# Antibody Fv design against a Uma2 family endonuclease

Target, a Uma2 family endonuclease from Streptomycetaceae: MPPSPFDMADVLFDRFPRHRVEILGGLVSVEPLPDGGHAEILTDVMAALFRAGLDEPGRAEVFRQLAIRLPTGPFDYAMPDVSVVEPESDDRMLDFNCYDCYDPACFRLVVEVGSSVLGDELTRKPAAYAAAGVPVYVVVDRAGEQVVVFTEPRGAEYRVREVRRPGEEFTLPPSIGASVTFAVADLVEVRR

Starting Fv (each chain numbered sequentially; H: marks heavy-chain residues, L: light-chain residues, and target residues have no prefix): VH: EVKLVESGGGLVQPGGSLRLACATSGFIVEKSSGSWVRQPPGKALEWLGFIGDKLNNYTTEYSASVKGRFTISRDNSQSSLYLQMNTLRAEDSATYYCARKDYSDPRRREYWGQGTLVTVSA VL: DIVMTQSPSSLAVSAGEKVTMNCKSSQSLQTRFTGKNLLAWYQQKPGQSPKLLIYWASKRQSGVPDRFTGSGSGTDFALTISSVQAEDLAVYYCKQTLKGRTFGGGTKLEIK

Structure prediction before any mutation:
Amino acid sequence: MPPSPFDMADVLFDRFPRHRVEILGGLVSVEPLPDGGHAEILTDVMAALFRAGLDEPGRAEVFRQLAIRLPTGPFDYAMPDVSVVEPESDDRMLDFNCYDCYDPACFRLVVEVGSSVLGDELTRKPAAYAAAGVPVYVVVDRAGEQVVVFTEPRGAEYRVREVRRPGEEFTLPPSIGASVTFAVADLVEVRR
Amino acid sequence: EVKLVESGGGLVQPGGSLRLACATSGFIVEKSSGSWVRQPPGKALEWLGFIGDKLNNYTTEYSASVKGRFTISRDNSQSSLYLQMNTLRAEDSATYYCARKDYSDPRRREYWGQGTLVTVSA
Amino acid sequence: DIVMTQSPSSLAVSAGEKVTMNCKSSQSLQTRFTGKNLLAWYQQKPGQSPKLLIYWASKRQSGVPDRFTGSGSGTDFALTISSVQAEDLAVYYCKQTLKGRTFGGGTKLEIK
Repeated sequence: MPPSPFDMADVLFDRFPRHRVEILGGLVSVEPLPDGGHAEILTDVMAALFRAGLDEPGRAEVFRQLAIRLPTGPFDYAMPDVSVVEPESDDRMLDFNCYDCYDPACFRLVVEVGSSVLGDELTRKPAAYAAAGVPVYVVVDRAGEQVVVFTEPRGAEYRVREVRRPGEEFTLPPSIGASVTFAVADLVEVRR
Repeated sequence: EVKLVESGGGLVQPGGSLRLACATSGFIVEKSSGSWVRQPPGKALEWLGFIGDKLNNYTTEYSASVKGRFTISRDNSQSSLYLQMNTLRAEDSATYYCARKDYSDPRRREYWGQGTLVTVSA
Repeated sequence: DIVMTQSPSSLAVSAGEKVTMNCKSSQSLQTRFTGKNLLAWYQQKPGQSPKLLIYWASKRQSGVPDRFTGSGSGTDFALTISSVQAEDLAVYYCKQTLKGRTFGGGTKLEIK
């Protein structure tokens, strides 16, 4: 019998612990661990979310690399860099297969921080997260020196796509549970 | 209240086919999974396979013992699960249970029917 | 496939006694991302359908009495009944749900 995509992902997680392994459209995607600039941006994003109180009990939960089940295929999941989810996330774990992915209905926000080489963040992932019904999807596009904010998912597309550049600010929709504002320059210019 | 009722069991000759049904009421059908489990008289439970919910694109999975011979399907408009059993053998004789989980219920309850008997003999 | 082995195959105790039964898997049942143990315990009383008691190795399903406690991690798990009652007469099965599903062979509990 041929191995399933889950079987292949298991091998990759065991052999390449410094890589992120995701399944999109039934294809296993492998990305190396990000550089220090990526980690610094994630720290800044997490800090802003915490300062806004999104980690307060009963309000929301904030995670790095929480696995989200995707409706784009029977094996599909992603591990976004940052997510804001409904509180009591353990009640949302899907125990259907060997991977403890979470029900996409509990995700309020997904943030992906691109590397120096843009991956799936602006290609396959917007369609997948829209199909999953994720209300707010944010891409910190370091290579393009921009932030792209996707909202209003309908089917496999977001109906709203806003591009912001250094010198501009953006405020995440209050639907995530708080008002959080970022200066684009702080997210894209510091990382060299 | 959630209720599961299996039907379609009976006597069948080796090599024959049988279709079991599991009628379900009391939960959101699209957000539910379903499993078939059998138990030969006096023996342990054996999981046969399942069919996933809408999020999982209704994907099926089977145990090695029945893969290729049994097919699980669902009809959401009738709130029913089915087990099509082909190429039946004497060792397939058992009580067959359906079990379902409603993922919209945060209590994550698992519901079982009372079972239907299948006897495979010449 | 993951093999599930239960021990003992049967035991008999007096009401009020503590019992422990064991379940061992051929592979770790911990999930890759959060480390939860995908091990469940079922009770099947004579003539009845199975009933879920414990999931995630140690979490009691709603309505299950406190005397039932699940424990263990990785490959070794136990179900403990702290003070056995007459209505606990049953066969107890463990089941893994990490890769497919597999029941153990069962432990029959009798009350003297």

All structures and binding effects described here were computed by a predictive model, not measured in a laboratory.

## Step 1: H:Asn56Glu + H:Arg108Ala

H:Asn56Glu + H:Arg108Ala left predicted affinity essentially unchanged, so the starting design remained the current lead. In CDR-H2, H:Glu56 still lay against target Phe96 but lacked the asparagine's hydrogen bond to Arg69. In CDR-H3, H:Ala108 gave up the arginine's contact with Arg92 and its hydrogen bond to the Met93 backbone. The contacts did not explain why these losses were tolerated.

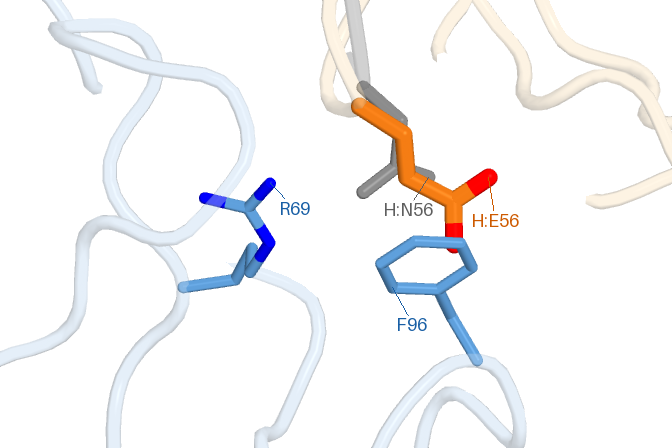
H:Asn56Glu, with the old side chain in gray, the new one in orange, and target Arg69 and Phe96 in blue. Only one of the repeated predictions is pictured each time, with dashes for its possible hydrogen bonds; a bond that most other predictions lack is treated as absent in the text.

## Step 2: H:Asn57His

H:Asn57His produced a large predicted gain and was carried forward. The asparagine in CDR-H2 had no consistent target contact, whereas histidine hydrogen-bonded to the Pro71 backbone and rested against Gly73 and Pro74. Its ring probably suited this loop by offering both a polar nitrogen and a flat packing surface. Elsewhere, L:Arg32 gained a backbone-to-backbone hydrogen bond with Cys98, and H:Leu55 lost contact with Leu94.

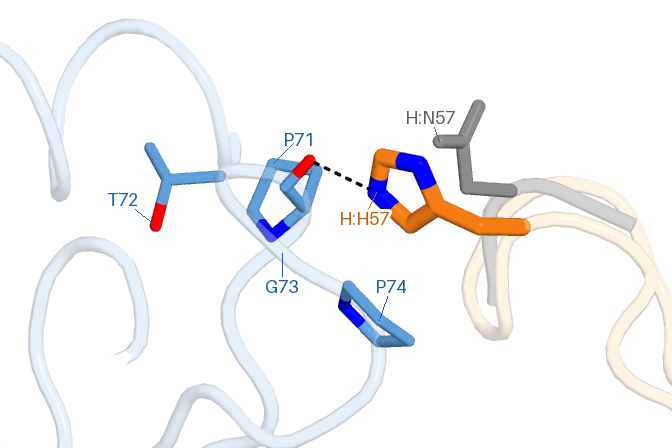
H:Asn57His with target Pro71, Thr72, Gly73 and Pro74.

## Step 3: L:Thr34Pro + L:Leu98Ile

L:Thr34Pro + L:Leu98Ile ranked far lower than the current lead and was dropped. In CDR-L1, L:Thr34 had hydrogen-bonded to Asp100 through both backbone and side chain. Proline, which has neither an amide hydrogen nor a hydroxyl, only grazed Leu66 and Tyr102. In CDR-L3, L:Ile98 lost the leucine's close packing and backbone hydrogen bond with Cys98. The bonds from L:Thr31 to Asp100 and L:Arg32 to Cys98 also disappeared, suggesting a looser hold on this whole segment.

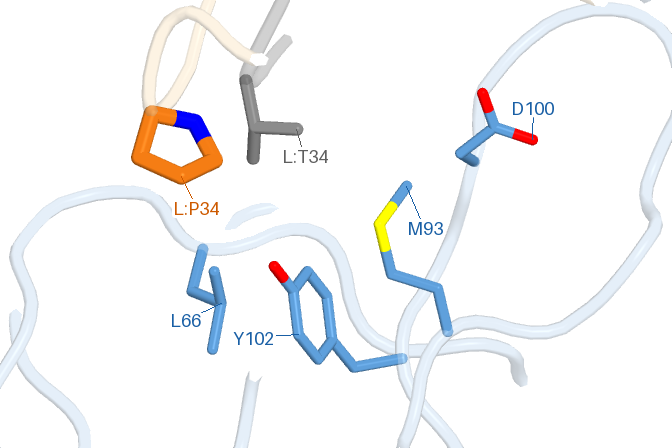
L:Thr34Pro with target Leu66, Met93, Asp100 and Tyr102.

## Step 4: H:Leu55Gly + H:Lys101Arg

H:Leu55Gly + H:Lys101Arg was predicted to diminish binding greatly and was not kept. In CDR-H2, H:Leu55 had nestled against Arg69, Pro71 and Pro104, while H:Lys101 in CDR-H3 had formed a salt bridge with Asp95. The variant could not be placed reliably, leaving its contacts unknown. Glycine removes the packing side chain and arginine enlarges the charged group, so either could have contributed.

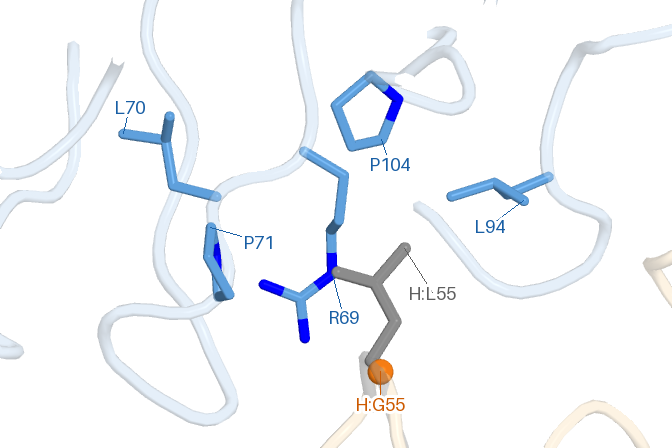
H:Leu55Gly with target Arg69, Pro71 and Pro104.

## Step 5: H:Leu55Ile + L:Thr31Phe

With H:Leu55Ile + L:Thr31Phe, predicted affinity decreased sharply, and the current lead stood. No dependable pose emerged. Isoleucine branches nearer the backbone and may have fitted the Arg69, Pro71 and Pro104 patch less well. Phenylalanine in CDR-L1 added bulk and could not supply the threonine's side-chain hydrogen bond to Asp100.

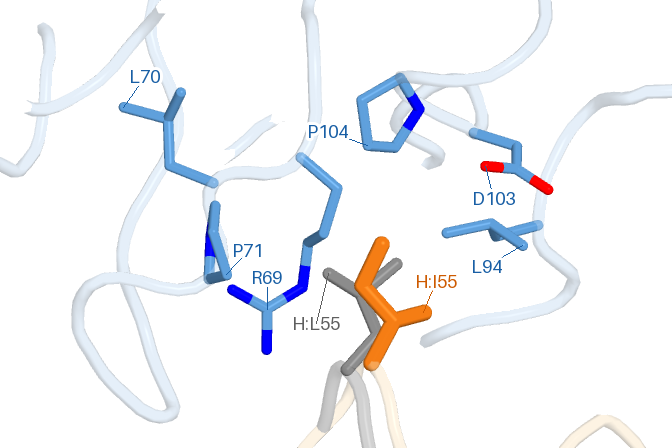
H:Leu55Ile with target Arg69, Pro71, Asp103 and Pro104.

## Step 6: H:Leu55Phe + L:Gly35Gln

The H:Leu55Phe + L:Gly35Gln variant was expected to be a much weaker binder and was set aside. Its placement was too uncertain to assign contacts. An aromatic ring may have crowded the leucine's patch. Alternatively, CDR-L1 may have needed the backbone freedom of L:Gly35, which itself had only brushed Asp100.

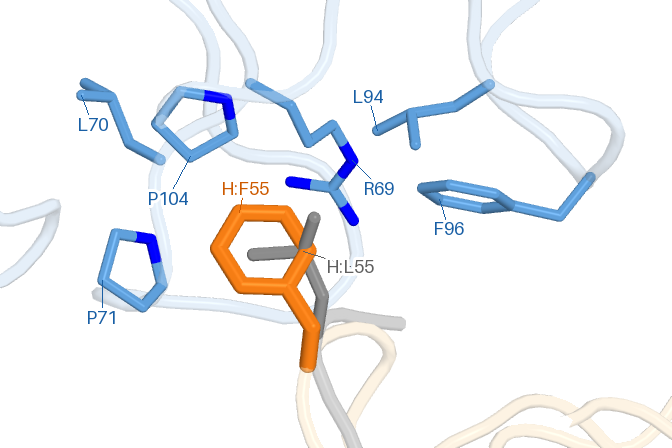
H:Leu55Phe with target Arg69, Pro71, Phe96 and Pro104.

## Step 7: H:His57Tyr

H:His57Tyr brought a large predicted loss, so histidine stayed. Local contacts did not account for this: tyrosine kept the Pro71 backbone bond and the packing against Gly73 and Pro74, and even added a bond to the Gly73 backbone. However, H:Thr59 left Pro74, and both L:Arg32 and L:Leu98 lost their backbone bonds with Cys98. The larger ring may have been accommodated at the expense of contacts elsewhere.

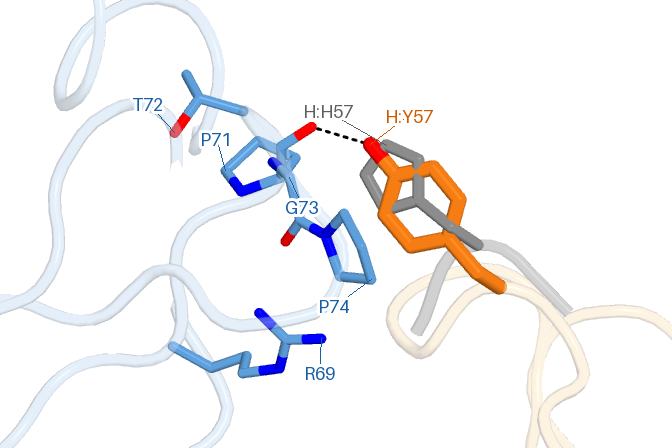
H:His57Tyr with target Pro71, Gly73 and Pro74.

## Step 8: H:Arg108Tyr + L:Thr31Val

H:Arg108Tyr + L:Thr31Val ranked lower and was not adopted. The arginine had hydrogen-bonded to the backbones of Asp90, Asp91 and Met93; tyrosine instead lay against Arg92 and Leu94 and bonded to Asp103. L:Val31 still touched Asp100 but had no hydroxyl to bond with it, and L:Phe33 lost contact with Ala67 and Tyr77. A new salt bridge between H:Arg107 and Asp91 apparently did not compensate.

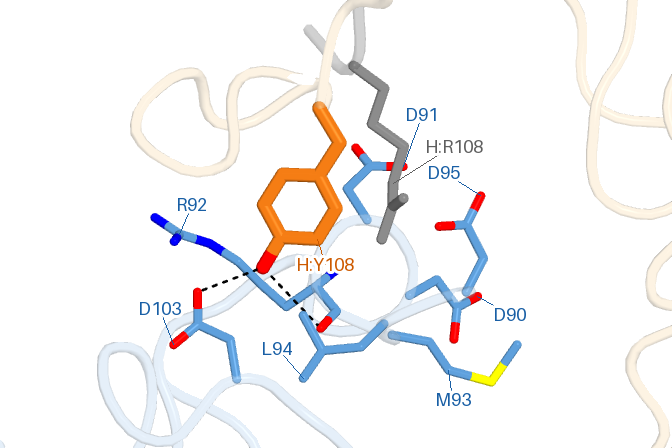
H:Arg108Tyr with target Asp90 through Asp95, and Asp103.

## Step 9: H:Leu55Glu + L:Leu98Tyr

H:Leu55Glu + L:Leu98Tyr was predicted to boost binding and became the current lead. L:Tyr98 preserved the packing and backbone bond with Cys98. New contacts joined L:Leu38 to Asn97, L:Lys99 to Cys98 and H:Pro106 to Asp91, although Asp91 lost its bonds with H:Arg108 and L:Lys59. H:Glu55 gave up the leucine's packing and put a negative charge near Asp103. That looked unfavorable, making the tyrosine the more plausible source of the gain, but neither replacement was tested alone.

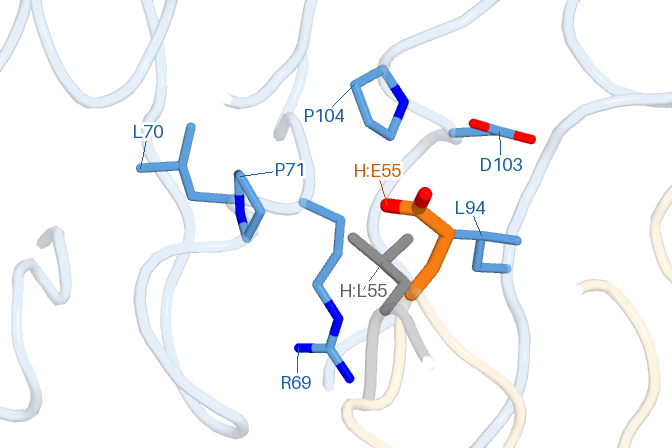
H:Leu55Glu with target Arg69, Pro71, Asp103 and Pro104.

## Step 10: H:Asn56Glu + H:Arg108Ala

Applied to the current lead, H:Asn56Glu + H:Arg108Ala gave a large predicted loss and was discarded. H:Glu56 lost the asparagine's packing against Phe96 and made only glancing contacts. H:Ala108 scarcely reached Asp91, whereas arginine had bonded to the Asp90 and Met93 backbones and formed a salt bridge with Asp95. In step 1, the same pair had kept the Phe96 contact and had no such bridge to lose, which may explain the different result.

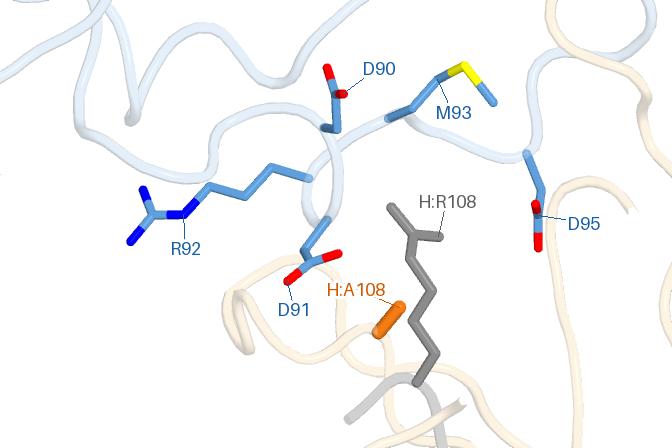
H:Arg108Ala with target Asp90, Asp91, Met93 and Asp95.

## Step 11: L:Gly35Lys

Predicted affinity decreased steeply with L:Gly35Lys, and glycine was retained. Glycine had lightly touched Asp100, but lysine found no stable partner despite its complementary charge. The binder shifted, separating H:Tyr103 from Phe96, H:Pro106 from Asp91 and H:Arg108 from the Asp90 backbone, while H:Phe50 met Phe96. As in step 6, the result was consistent with CDR-L1 needing glycine for its shape.

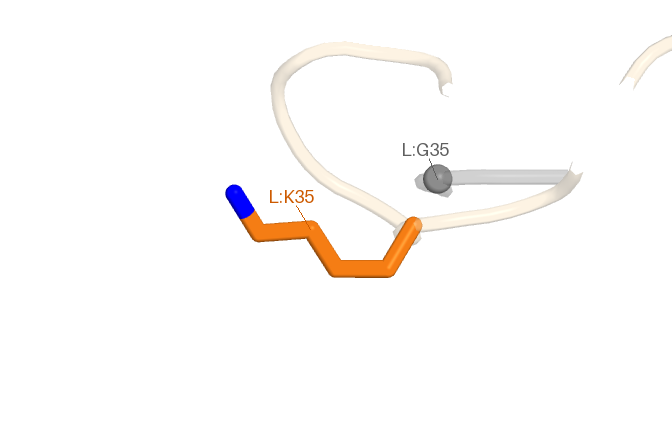
L:Gly35Lys, with the old binder laid onto the new pose and no target residue near enough to draw.

## Step 12: L:Arg32Trp + L:Leu38Glu

L:Arg32Trp + L:Leu38Glu, both in CDR-L1, ranked far lower and went no further. The arginine had formed a salt bridge with Asp10, lain against Phe13 and Tyr99, and bonded to the Cys98 backbone. In a shifted pose, tryptophan touched Phe6, Phe13 and Tyr77 and hydrogen-bonded to Asp10, but could not pair with its charge. L:Glu38 exchanged packing against Asn97 for a position near Asp100. Both replacements probably suited this acidic surface poorly.

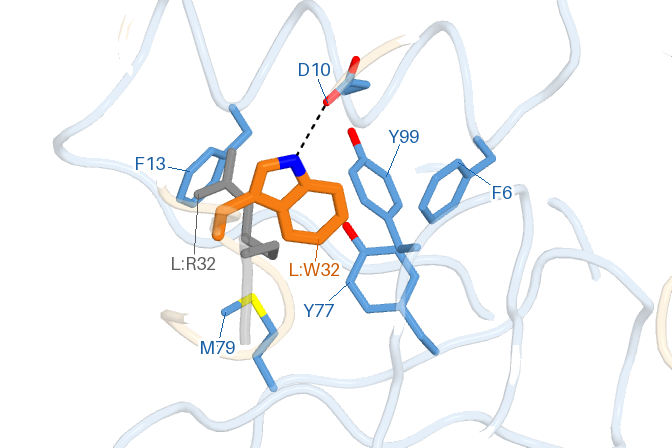
L:Arg32Trp with target Phe6, Asp10, Phe13 and Tyr77, the old binder laid onto the new pose.

## Step 13: H:Glu55Leu + H:Asn56Leu

With H:Glu55Leu + H:Asn56Leu, predicted affinity increased, and both replacements joined the current lead. Restoring H:Leu55 removed the like charge near Asp103 and recovered the packing against Arg69, Pro71 and Pro104. H:Leu56 kept the Phe96 contact, now through a nonpolar side chain, and H:Arg108 regained its bond to the Asp91 backbone. Reduced repulsion and better hydrophobic contact were both plausible causes, and they could not be separated.

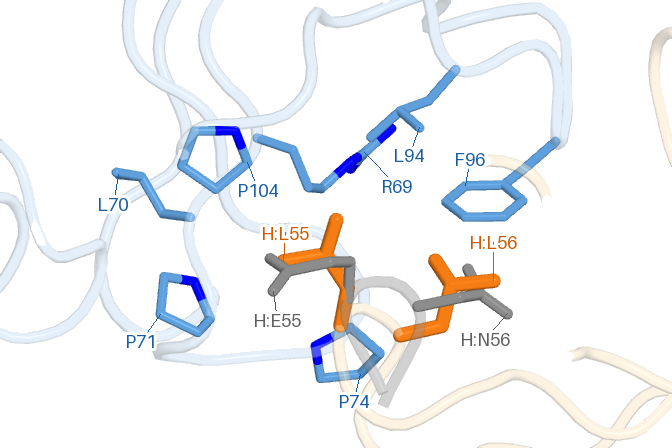
H:Glu55Leu + H:Asn56Leu with target Arg69, Pro71, Phe96 and Pro104.

## Step 14: H:Ser33Thr + L:Arg32Thr

H:Ser33Thr + L:Arg32Thr was expected to give a far weaker binder and was not retained. The Fv adopted a different pose. In CDR-H1, H:Thr33 lost the serine's faint contact with Phe96. L:Thr32 still touched Phe13 and now hydrogen-bonded to Asp100, but lacked the Asp10 salt bridge and Cys98 backbone bond. This echoed step 12, although neither step isolated the arginine.

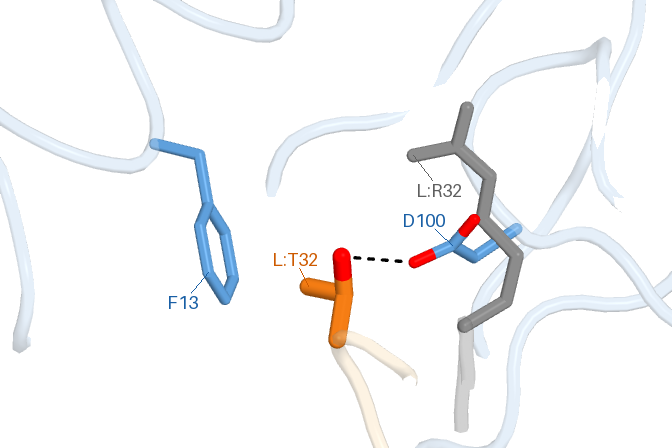
L:Arg32Thr with target Phe13 and Asp100, the old binder laid onto the new pose.

## Final design: H:Asn56Leu + H:Asn57His + L:Leu98Tyr

The best design came from step 13. It ranked far higher than the start, and its interface was predicted with confidence.

Final Fv: VH: EVKLVESGGGLVQPGGSLRLACATSGFIVEKSSGSWVRQPPGKALEWLGFIGDKLLHYTTEYSASVKGRFTISRDNSQSSLYLQMNTLRAEDSATYYCARKDYSDPRRREYWGQGTLVTVSA VL: DIVMTQSPSSLAVSAGEKVTMNCKSSQSLQTRFTGKNLLAWYQQKPGQSPKLLIYWASKRQSGVPDRFTGSGSGTDFALTISSVQAEDLAVYYCKQTYKGRTFGGGTKLEIK

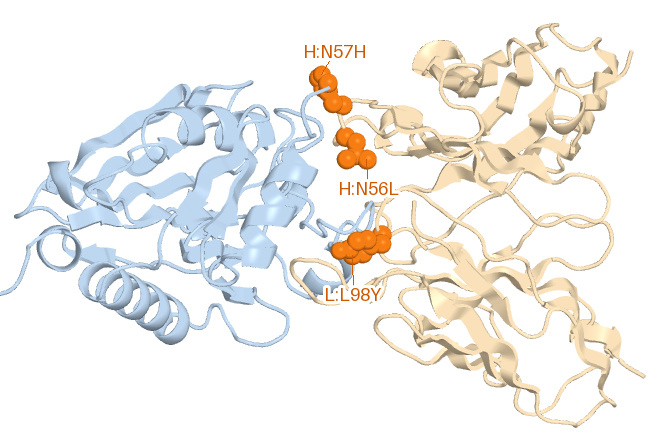
The final complex, with the target in pale blue, the binder in pale orange, and side chains that differ from the start as orange spheres.

## What the predictions favored

The predictions favored positive side chains facing the target's aspartates: H:Lys101 and H:Arg108 at Asp95, L:Arg32 at Asp10, and L:Lys99 at Asp7. H:Arg108 also bonded to the Asp90, Asp91 and Met93 backbones.

On the light chain, they favored small hydroxyl-bearing residues, L:Thr31 and L:Thr34, at Asp100, and the aromatic L:Phe33 among Phe13, Tyr77, Met79 and Tyr99. L:Arg32 and L:Tyr98 held Cys98 through backbone bonds. In CDR-H2, they favored nonpolar H:Leu55 against Pro71 and Pro104, H:Leu56 against Phe96, and the compact ring of H:His57 against Pro74. The histidine was the only predicted gain traced to a single replacement, though its Pro71 hydrogen bond was absent from the final model.

The predictions argued directly against H:His57Tyr and L:Gly35Lys. Paired replacements further suggested avoiding the loss of H:Arg108, L:Arg32 or the threonines at Asp100, and keeping acidic side chains away from Asp100 and Asp103.